# Editing a minibinder against an archaeal UPF0235 protein

The target is UPF0235 protein GQ558_00405 from a Thermoplasmata archaeon.

Target sequence: MEKTDWRAAVRAHAEDSVCIDIYVEPGASSQRIGPYDPWRQRVKVSVGSPAHDGKANREVLRAISGLLDVPVANIRILRGATTRRKTLRVDGIGLEAVIEALTETLDGEGDVPA

Starting binder sequence: NRLTPAQRRKRLRKLRDEIAATKEHIGEDQFAVRFLPLSEEERREAKAAIPRLKIFLRILKAEYARVAAQ

Folding the sequences together gives this model.
């Protein structure tokens, strides 16, 4: 009942490494991280590039890099390289820091209109 | 809150796009489960996601109809 929010999409991978489950919305009018999608159990990441363009993956990595303040090189796609449902691994950052950054982005406006 | 006509059109367009994307996602997962060499974890995720996304699709369609009607 309680823990129904975006925290379910984030987990420690190792002491200094975190996995984040995301859903990519391609072809969007603007780049955005959020909101959490409970039906896909993933944080939505909207990017401008088309779905089957390698640029979309790069835009996703850059967006996450900017949010978490880690180098793009620290972010890898563990699963879903060719699908919208992806799991990212982010090295060089701990779980608490990722949760803090996502809290500021996802909880600050939980009922943002579409 | 009531949406303005412009806001309503924008919301309907976003709902239409999300409906289309969700249909595509369901189809991708169905195809992958049947035809692709998925890892056990990938297969489990796809199989669990399909029924959940089908429910979501029905909800999206109902919301589209409500917004379109007023």
């Amino acid at each position: 009942m309680e823990k129904t929010d975006w925290r379910a999409a984030v987990r420690a991978h190792a002491e200094d490494s975190v996995c984040i489950d995301i859903y990519v919305e391609p072809g969007a009018s603007s780049q955005r991280i959020g909101p959490y999608d409970p039906w896909r159990q993933r944080v939505k990441v909207s990017v401008g590039s088309p779905a089957h363009d390698g640029k979309a993956n790069r835009e996703v990595l850059r967006a996450i890099s900017g949010l978490l303040d880690v180098p793009v090189a620290n972010i890898r796609i563990l699963r879903g390289a060719t699908t919208r449902r992806k799991t990212l691994r982010v090295d060089g950052i701990g779980l608490e820091a990722v949760i803090e950054a996502l809290t500021e982005t996802l909880d600050g406006e939980g009922d943002v209109p579409a | 809150n009531r949406l303005t006509p412009a806001q309503r059109r924008k919301r309907l367009r976003k709902l239409r796009d999300e409906i289309a994307a969700t249909k595509e996602h369901i189809g991708e997962d169905q195809f992958a489960v049947r035809f692709l060499p998925l890892s056990e974890e990938e297969r489990r995720e796809a199989k669990a996601a399909i029924p959940r996304l089908k429910i979501f699709l029905r909800i999206l369609k109902a919301e589209y109809a409500r917004v379109a009607a007023q």

All the structures and binding outcomes described here were computed, and none comes from a measurement.

## 1. I59→V

The first variant carried I59→V in the binder's second helix, shortening a branched hydrophobic side chain by one carbon. The starting design could not be placed reliably on the target, so I59 had no known contacts.

Predicted binding was about the same, and the starting sequence remained the working design. The variant's position was equally uncertain, which left little to learn about the ideal size of this side chain.

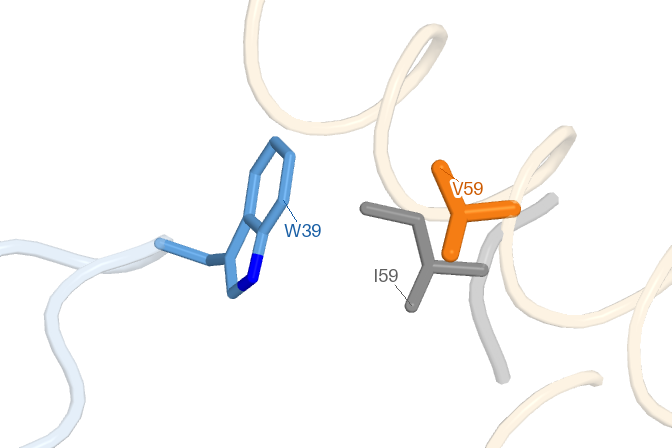
I59→V near target W39, with the old side chain in gray, the new one in orange and the target in blue. In every panel, a dashed line is a polar contact in that particular model; the text follows the consensus of the predictions, so the two can differ.

## 2. E24→V and R52→E

E24→V replaced an acid in the binder's first helix with a hydrophobic residue, while R52→E reversed a charge in the second. Neither original residue had an established partner.

The pair came out behind in the prediction and was dropped. No dependable binding arrangement emerged, so contacts could not explain the loss or divide it between the edits.

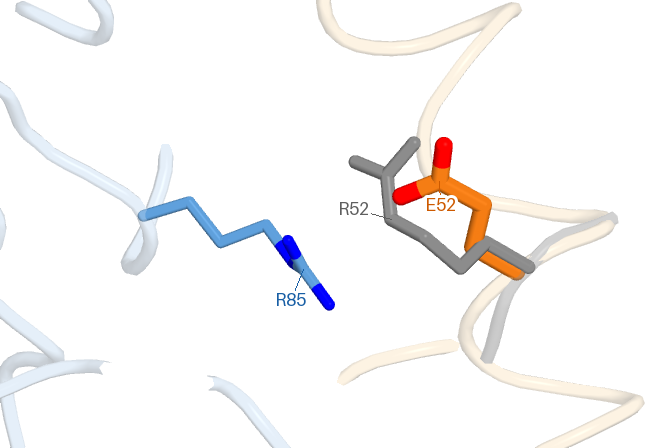
R52→E with target R85, the old binder overlaid on the new pose.

## 3. K14→E and R52→Q

This variant removed two positive charges from the binder, through K14→E in the first helix and R52→Q in the second. What either old residue touched was unknown.

Predicted affinity fell, and the working design was unchanged. The complex was still poorly defined, but making the binder more negative at these two positions had not helped.

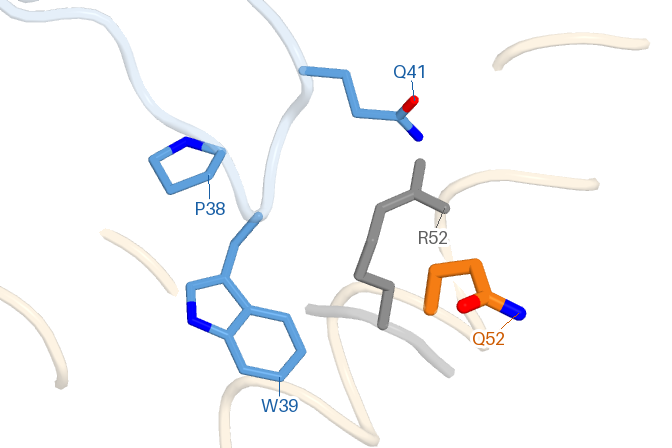
R52→Q beside target P38, W39 and Q41.

## 4. R52→E and I59→L

Both edits lay in the binder's second helix, at positions with no assignable contacts. R52→E reversed the charge, and I59→L moved a side-chain branch without changing its size.

The modelled interaction got weaker, again without a trustworthy pose, and neither edit was kept. Three unfavorable variants had now lost binder R52. That suggested a role for the arginine, although each had also carried a second edit.

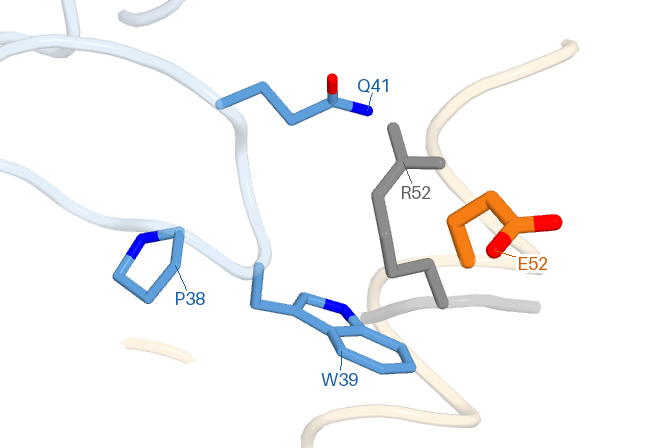
R52→E beside target P38, W39 and Q41.

## 5. E18→S

E18→S exchanged a glutamate in the binder's first helix, with no identified partner, for a short polar residue.

The variant was predicted to bind more weakly, so E18 stayed. Its placement was too uncertain to offer a structural explanation. Losing the charge could have mattered, as could serine's lower tendency to form helices.

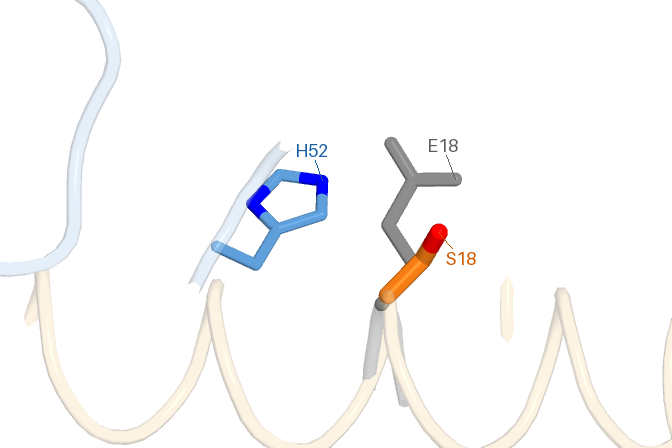
E18→S with target H52, the old binder overlaid on the new pose.

## 6. H25→Y and F56→L

H25→Y enlarged a ring in the binder's first helix, and F56→L removed one from the second. Neither original ring had a defined place against the target.

Predicted binding was weaker, and both edits were discarded. With the pose still unresolved, either edit or both could have been responsible.

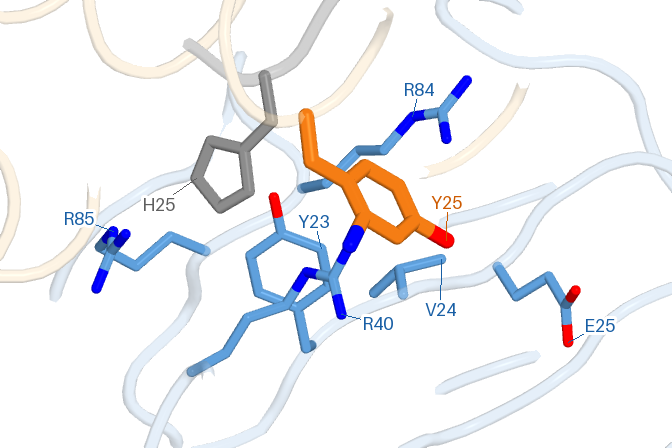
H25→Y among target residues including Y23, R40 and R85.

## 7. E45→Q and F56→Y

In the binder's second helix, E45→Q neutralized an acid and F56→Y added a hydroxyl to an aromatic ring. The old residues had no established contacts.

This variant came out ahead in the prediction and became the working design, now with a well-defined pose. Binder Y56 lay against W39 in a target loop, while binder Q45 only grazed target R11, D21, R42 and T87. Tyrosine offers a broad face to a tryptophan, and neutralizing position 45 may have eased repulsion from target D21. Because the edits came together, neither could take the credit alone.

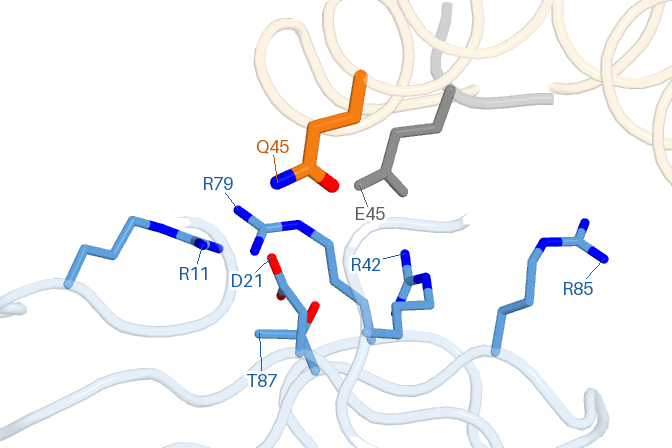
E45→Q near target R11, D21, R42 and T87.

## 8. E18→V

In the working design, binder E18 formed a salt bridge from the first helix to target R40, the loop neighbor of W39. E18→V put a small hydrophobic residue in its place.

Predicted affinity fell sharply, the pose became unreliable, and the edit was rejected. Neither valine nor the serine tried earlier can pair with arginine's charge, so the salt bridge was probably valuable. Both also suit a helix less well than glutamate does.

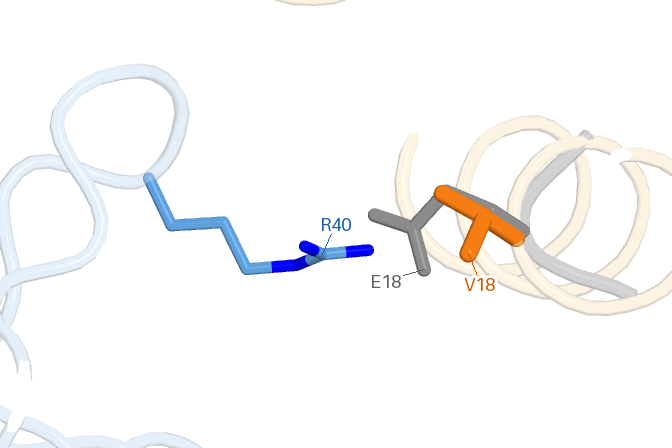
E18→V with target R40, the variant overlaid on the earlier pose.

## 9. E41→D and R52→Y

E41→D and R52→Y both altered the binder's second helix. Binder E41 had formed a salt bridge with target R11 and rested against target R79. Binder R52 had hydrogen-bonded to the backbone of target W39 while lying against target W39 and Q41.

The modelled interaction got much weaker and lost its defined arrangement, so neither edit was carried forward. Aspartate keeps the charge with less reach, and tyrosine would struggle to reproduce arginine's bonding geometry. The share of each remained unknown.

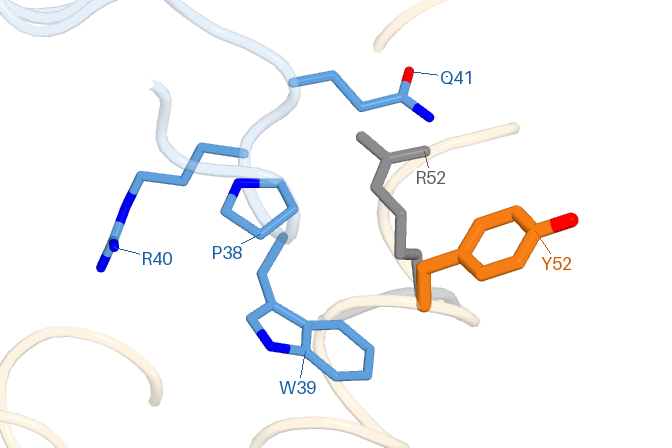
R52→Y with target P38, W39, R40 and Q41, the variant overlaid on the earlier pose.

## 10. Y56→Q

Binder Y56 rested against target W39. Y56→Q replaced its ring with a flexible, polar amide.

The variant was predicted to bind far more weakly, and the tyrosine was retained. No credible pose remained. Glutamine probably offered too little flat, nonpolar surface to cover the tryptophan.

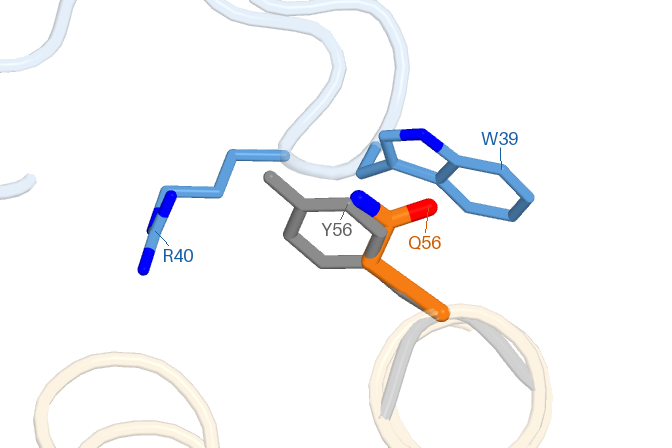
Y56→Q with target W39 and R40, the variant overlaid on the earlier pose.

## 11. D29→Y

D29, in the binder's first helix, formed a salt bridge with R85 on a target strand. D29→Y exchanged this small acid for a large, neutral ring.

The edit came out far behind in the prediction and was dropped, and the binder could no longer be placed with confidence. Tyrosine can stack against arginine, but here that apparently did not replace the charge pair. Its bulk may also have been hard to accommodate.

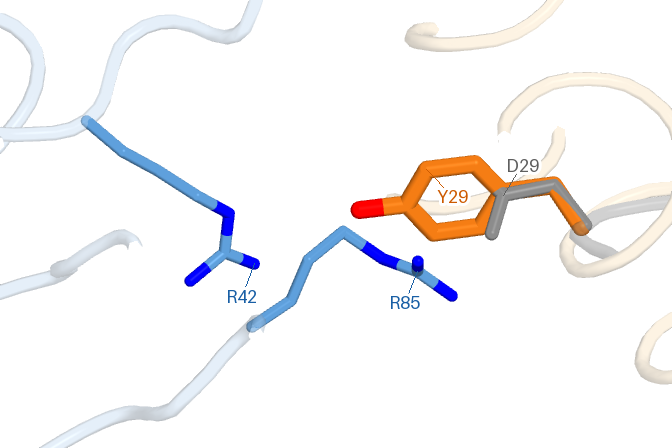
D29→Y with target R42 and R85, the variant overlaid on the earlier pose.

## 12. R52→K

R52→K kept a positive charge at the binder position that touched target W39 and Q41 and hydrogen-bonded to the W39 backbone.

Predicted binding was much weaker, with no settled pose, and the arginine stayed. This single edit showed that charge alone was not enough. Arginine's flat guanidinium group can donate hydrogen bonds while lying against a ring, a combination that lysine, glutamate, glutamine and tyrosine probably all failed to reproduce here.

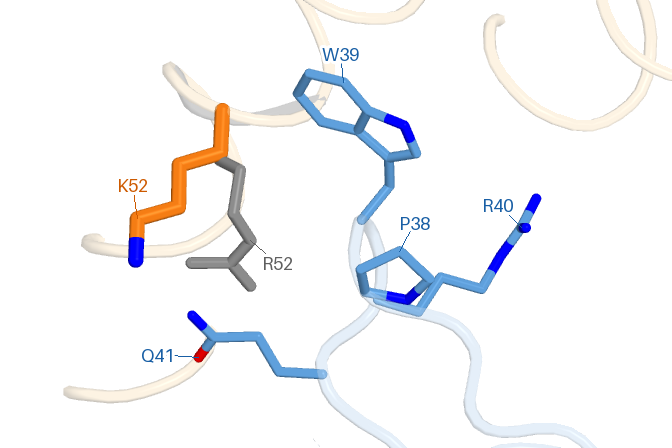
R52→K with target P38, W39, R40 and Q41, the variant overlaid on the earlier pose.

## 13. E41→Q and Q45→W

E41→Q neutralized the binder acid that paired with target R11 and touched target R79. One helical turn away, Q45→W put a bulky ring where glutamine had brushed target R11, D21, R42 and T87.

Predicted affinity fell, and the pair was set aside. Neither new residue held a steady contact, and the binder shifted. Binder H25 gained contact with target Y23 but lost its hydrogen bond to target R85, and binder L53 came away from target W39. These distant changes may explain the loss, though neither edit was isolated as their cause.

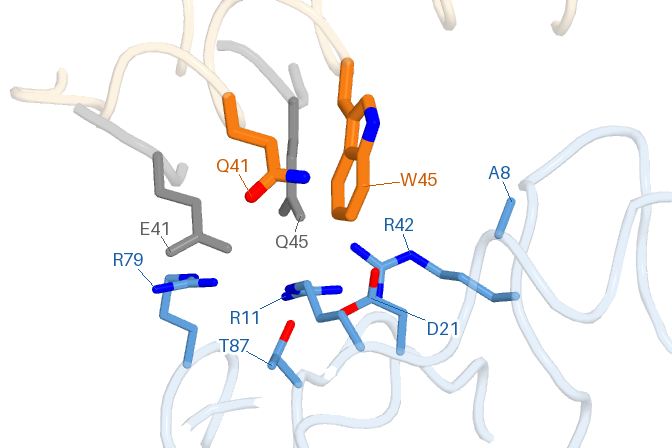
Q45→W and E41→Q near target R11, D21, R42, R79 and T87.

## 14. E41→N

E41→N placed a shorter, neutral amide at the binder position that met target R11 and R79.

Predicted affinity was essentially unchanged, and the working design kept E41. Asparagine made no lasting contact with the target, so the salt bridge to target R11 appeared dispensable. By inference, the losses in variants 9 and 13 owed more to R52→Y and Q45→W, although those variants had different residues at position 41.

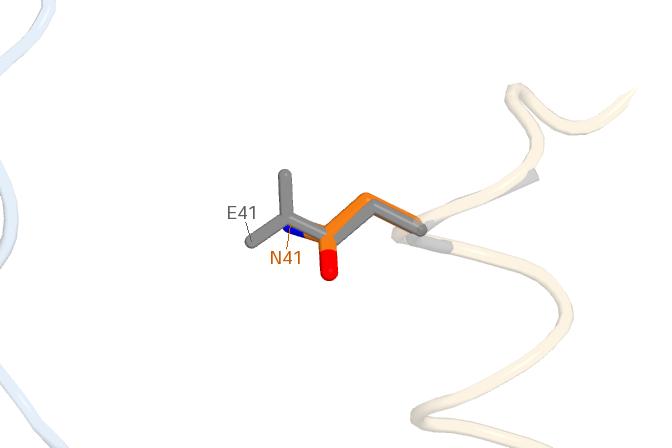
E41→N, the old binder overlaid on the new pose, with no target residue close enough to be drawn.

## 15. Y56→I

Y56→I replaced the binder ring lying on target W39 with a branched aliphatic side chain.

The modelled interaction got far weaker, the pose became uncertain, and the edit was not kept. Hydrophobicity alone evidently did not suffice. Together with the glutamine variant, this pointed to a need for a broad aromatic face, while leaving the value of tyrosine's hydroxyl open.

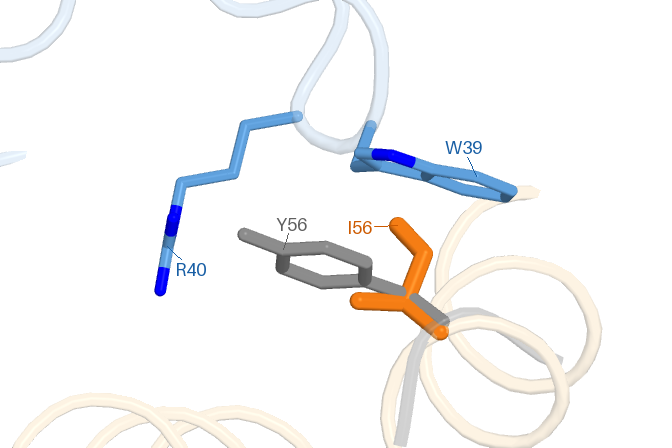
Y56→I with target W39 and R40, the variant overlaid on the earlier pose.

## 16. L53→M

L53, in the binder's second helix, also touched target W39. L53→M substituted a longer, unbranched hydrophobic side chain.

The variant was predicted to bind more tightly and became the working design. Methionine kept the contact with target W39 and also reached target R40. Its length and flexibility probably let it fit against both loop residues, covering more surface than leucine had.

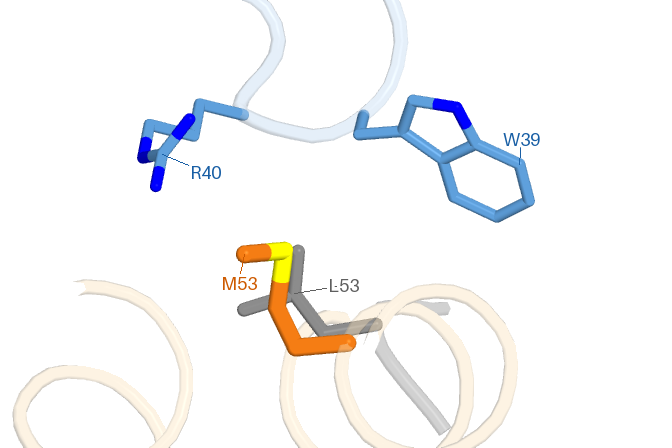
L53→M beside target W39 and R40.

## 17. H25→E

H25, in the binder's first helix, lay against target R40 and R85 and hydrogen-bonded to the latter. H25→E introduced a negative charge there.

Predicted affinity rose sharply, and the edit was adopted. Binder E25 still touched both arginines, and in place of the old hydrogen bond it formed a salt bridge with target R40 and a hydrogen bond to target Y23. Binder T22 also gained a hydrogen bond to target R40. A carboxylate probably suited this positive patch better than a largely neutral ring such as histidine or tyrosine.

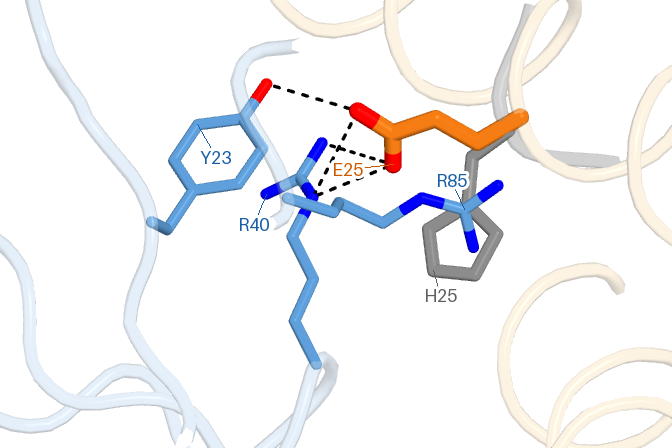
H25→E beside target Y23, R40 and R85.

## The resulting design

The best design overall combined H25→E, E45→Q, L53→M and F56→Y. It had a well-defined modelled interface and was predicted to bind far more tightly than the starting design.

Final binder sequence: NRLTPAQRRKRLRKLRDEIAATKEEIGEDQFAVRFLPLSEEERRQAKAAIPRMKIYLRILKAEYARVAAQ

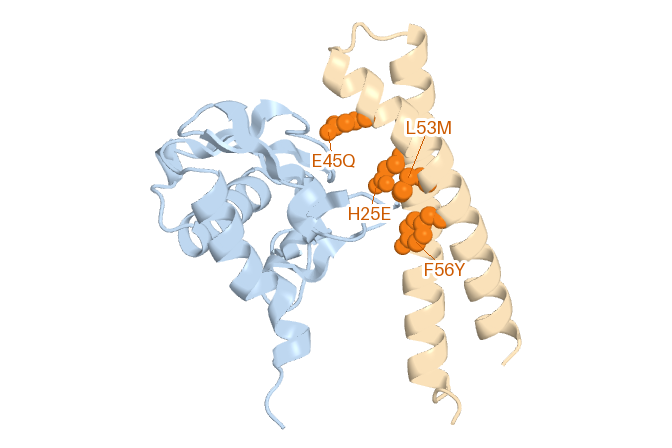
The whole final complex, with the target in pale blue, the binder in pale orange and the side chains that differ from the start as orange spheres.

## What the predictions favor for this target

The predictions favor a close-fitting shell around target W39, supplied by binder R52, M53, I55, Y56 and I59. Position 52 calls for arginine, which also bonds to the loop's backbone. Position 56 calls for an aromatic ring, with tyrosine the best supported, and position 53 for a long, flexible hydrophobic residue that reaches target R40 as well.

They also favor acids facing target R40 and R85. Binder E18 and E25 paired with target R40, assisted by binder T22, while binder E28 and D29 paired with target R85. Single edits supported the acids at 18, 25 and 29, even though binder E18 sat near the like charge of target D37. Binder E42 paired with target R79 but was never varied, and the bridge from binder E41 to target R11 seemed optional.

The predictions argue against removing the acids at binder positions 18 and 29, treating lysine as a substitute for arginine at 52, or giving up the ring at 56. With less certainty, they also disfavor a bulky residue at 45.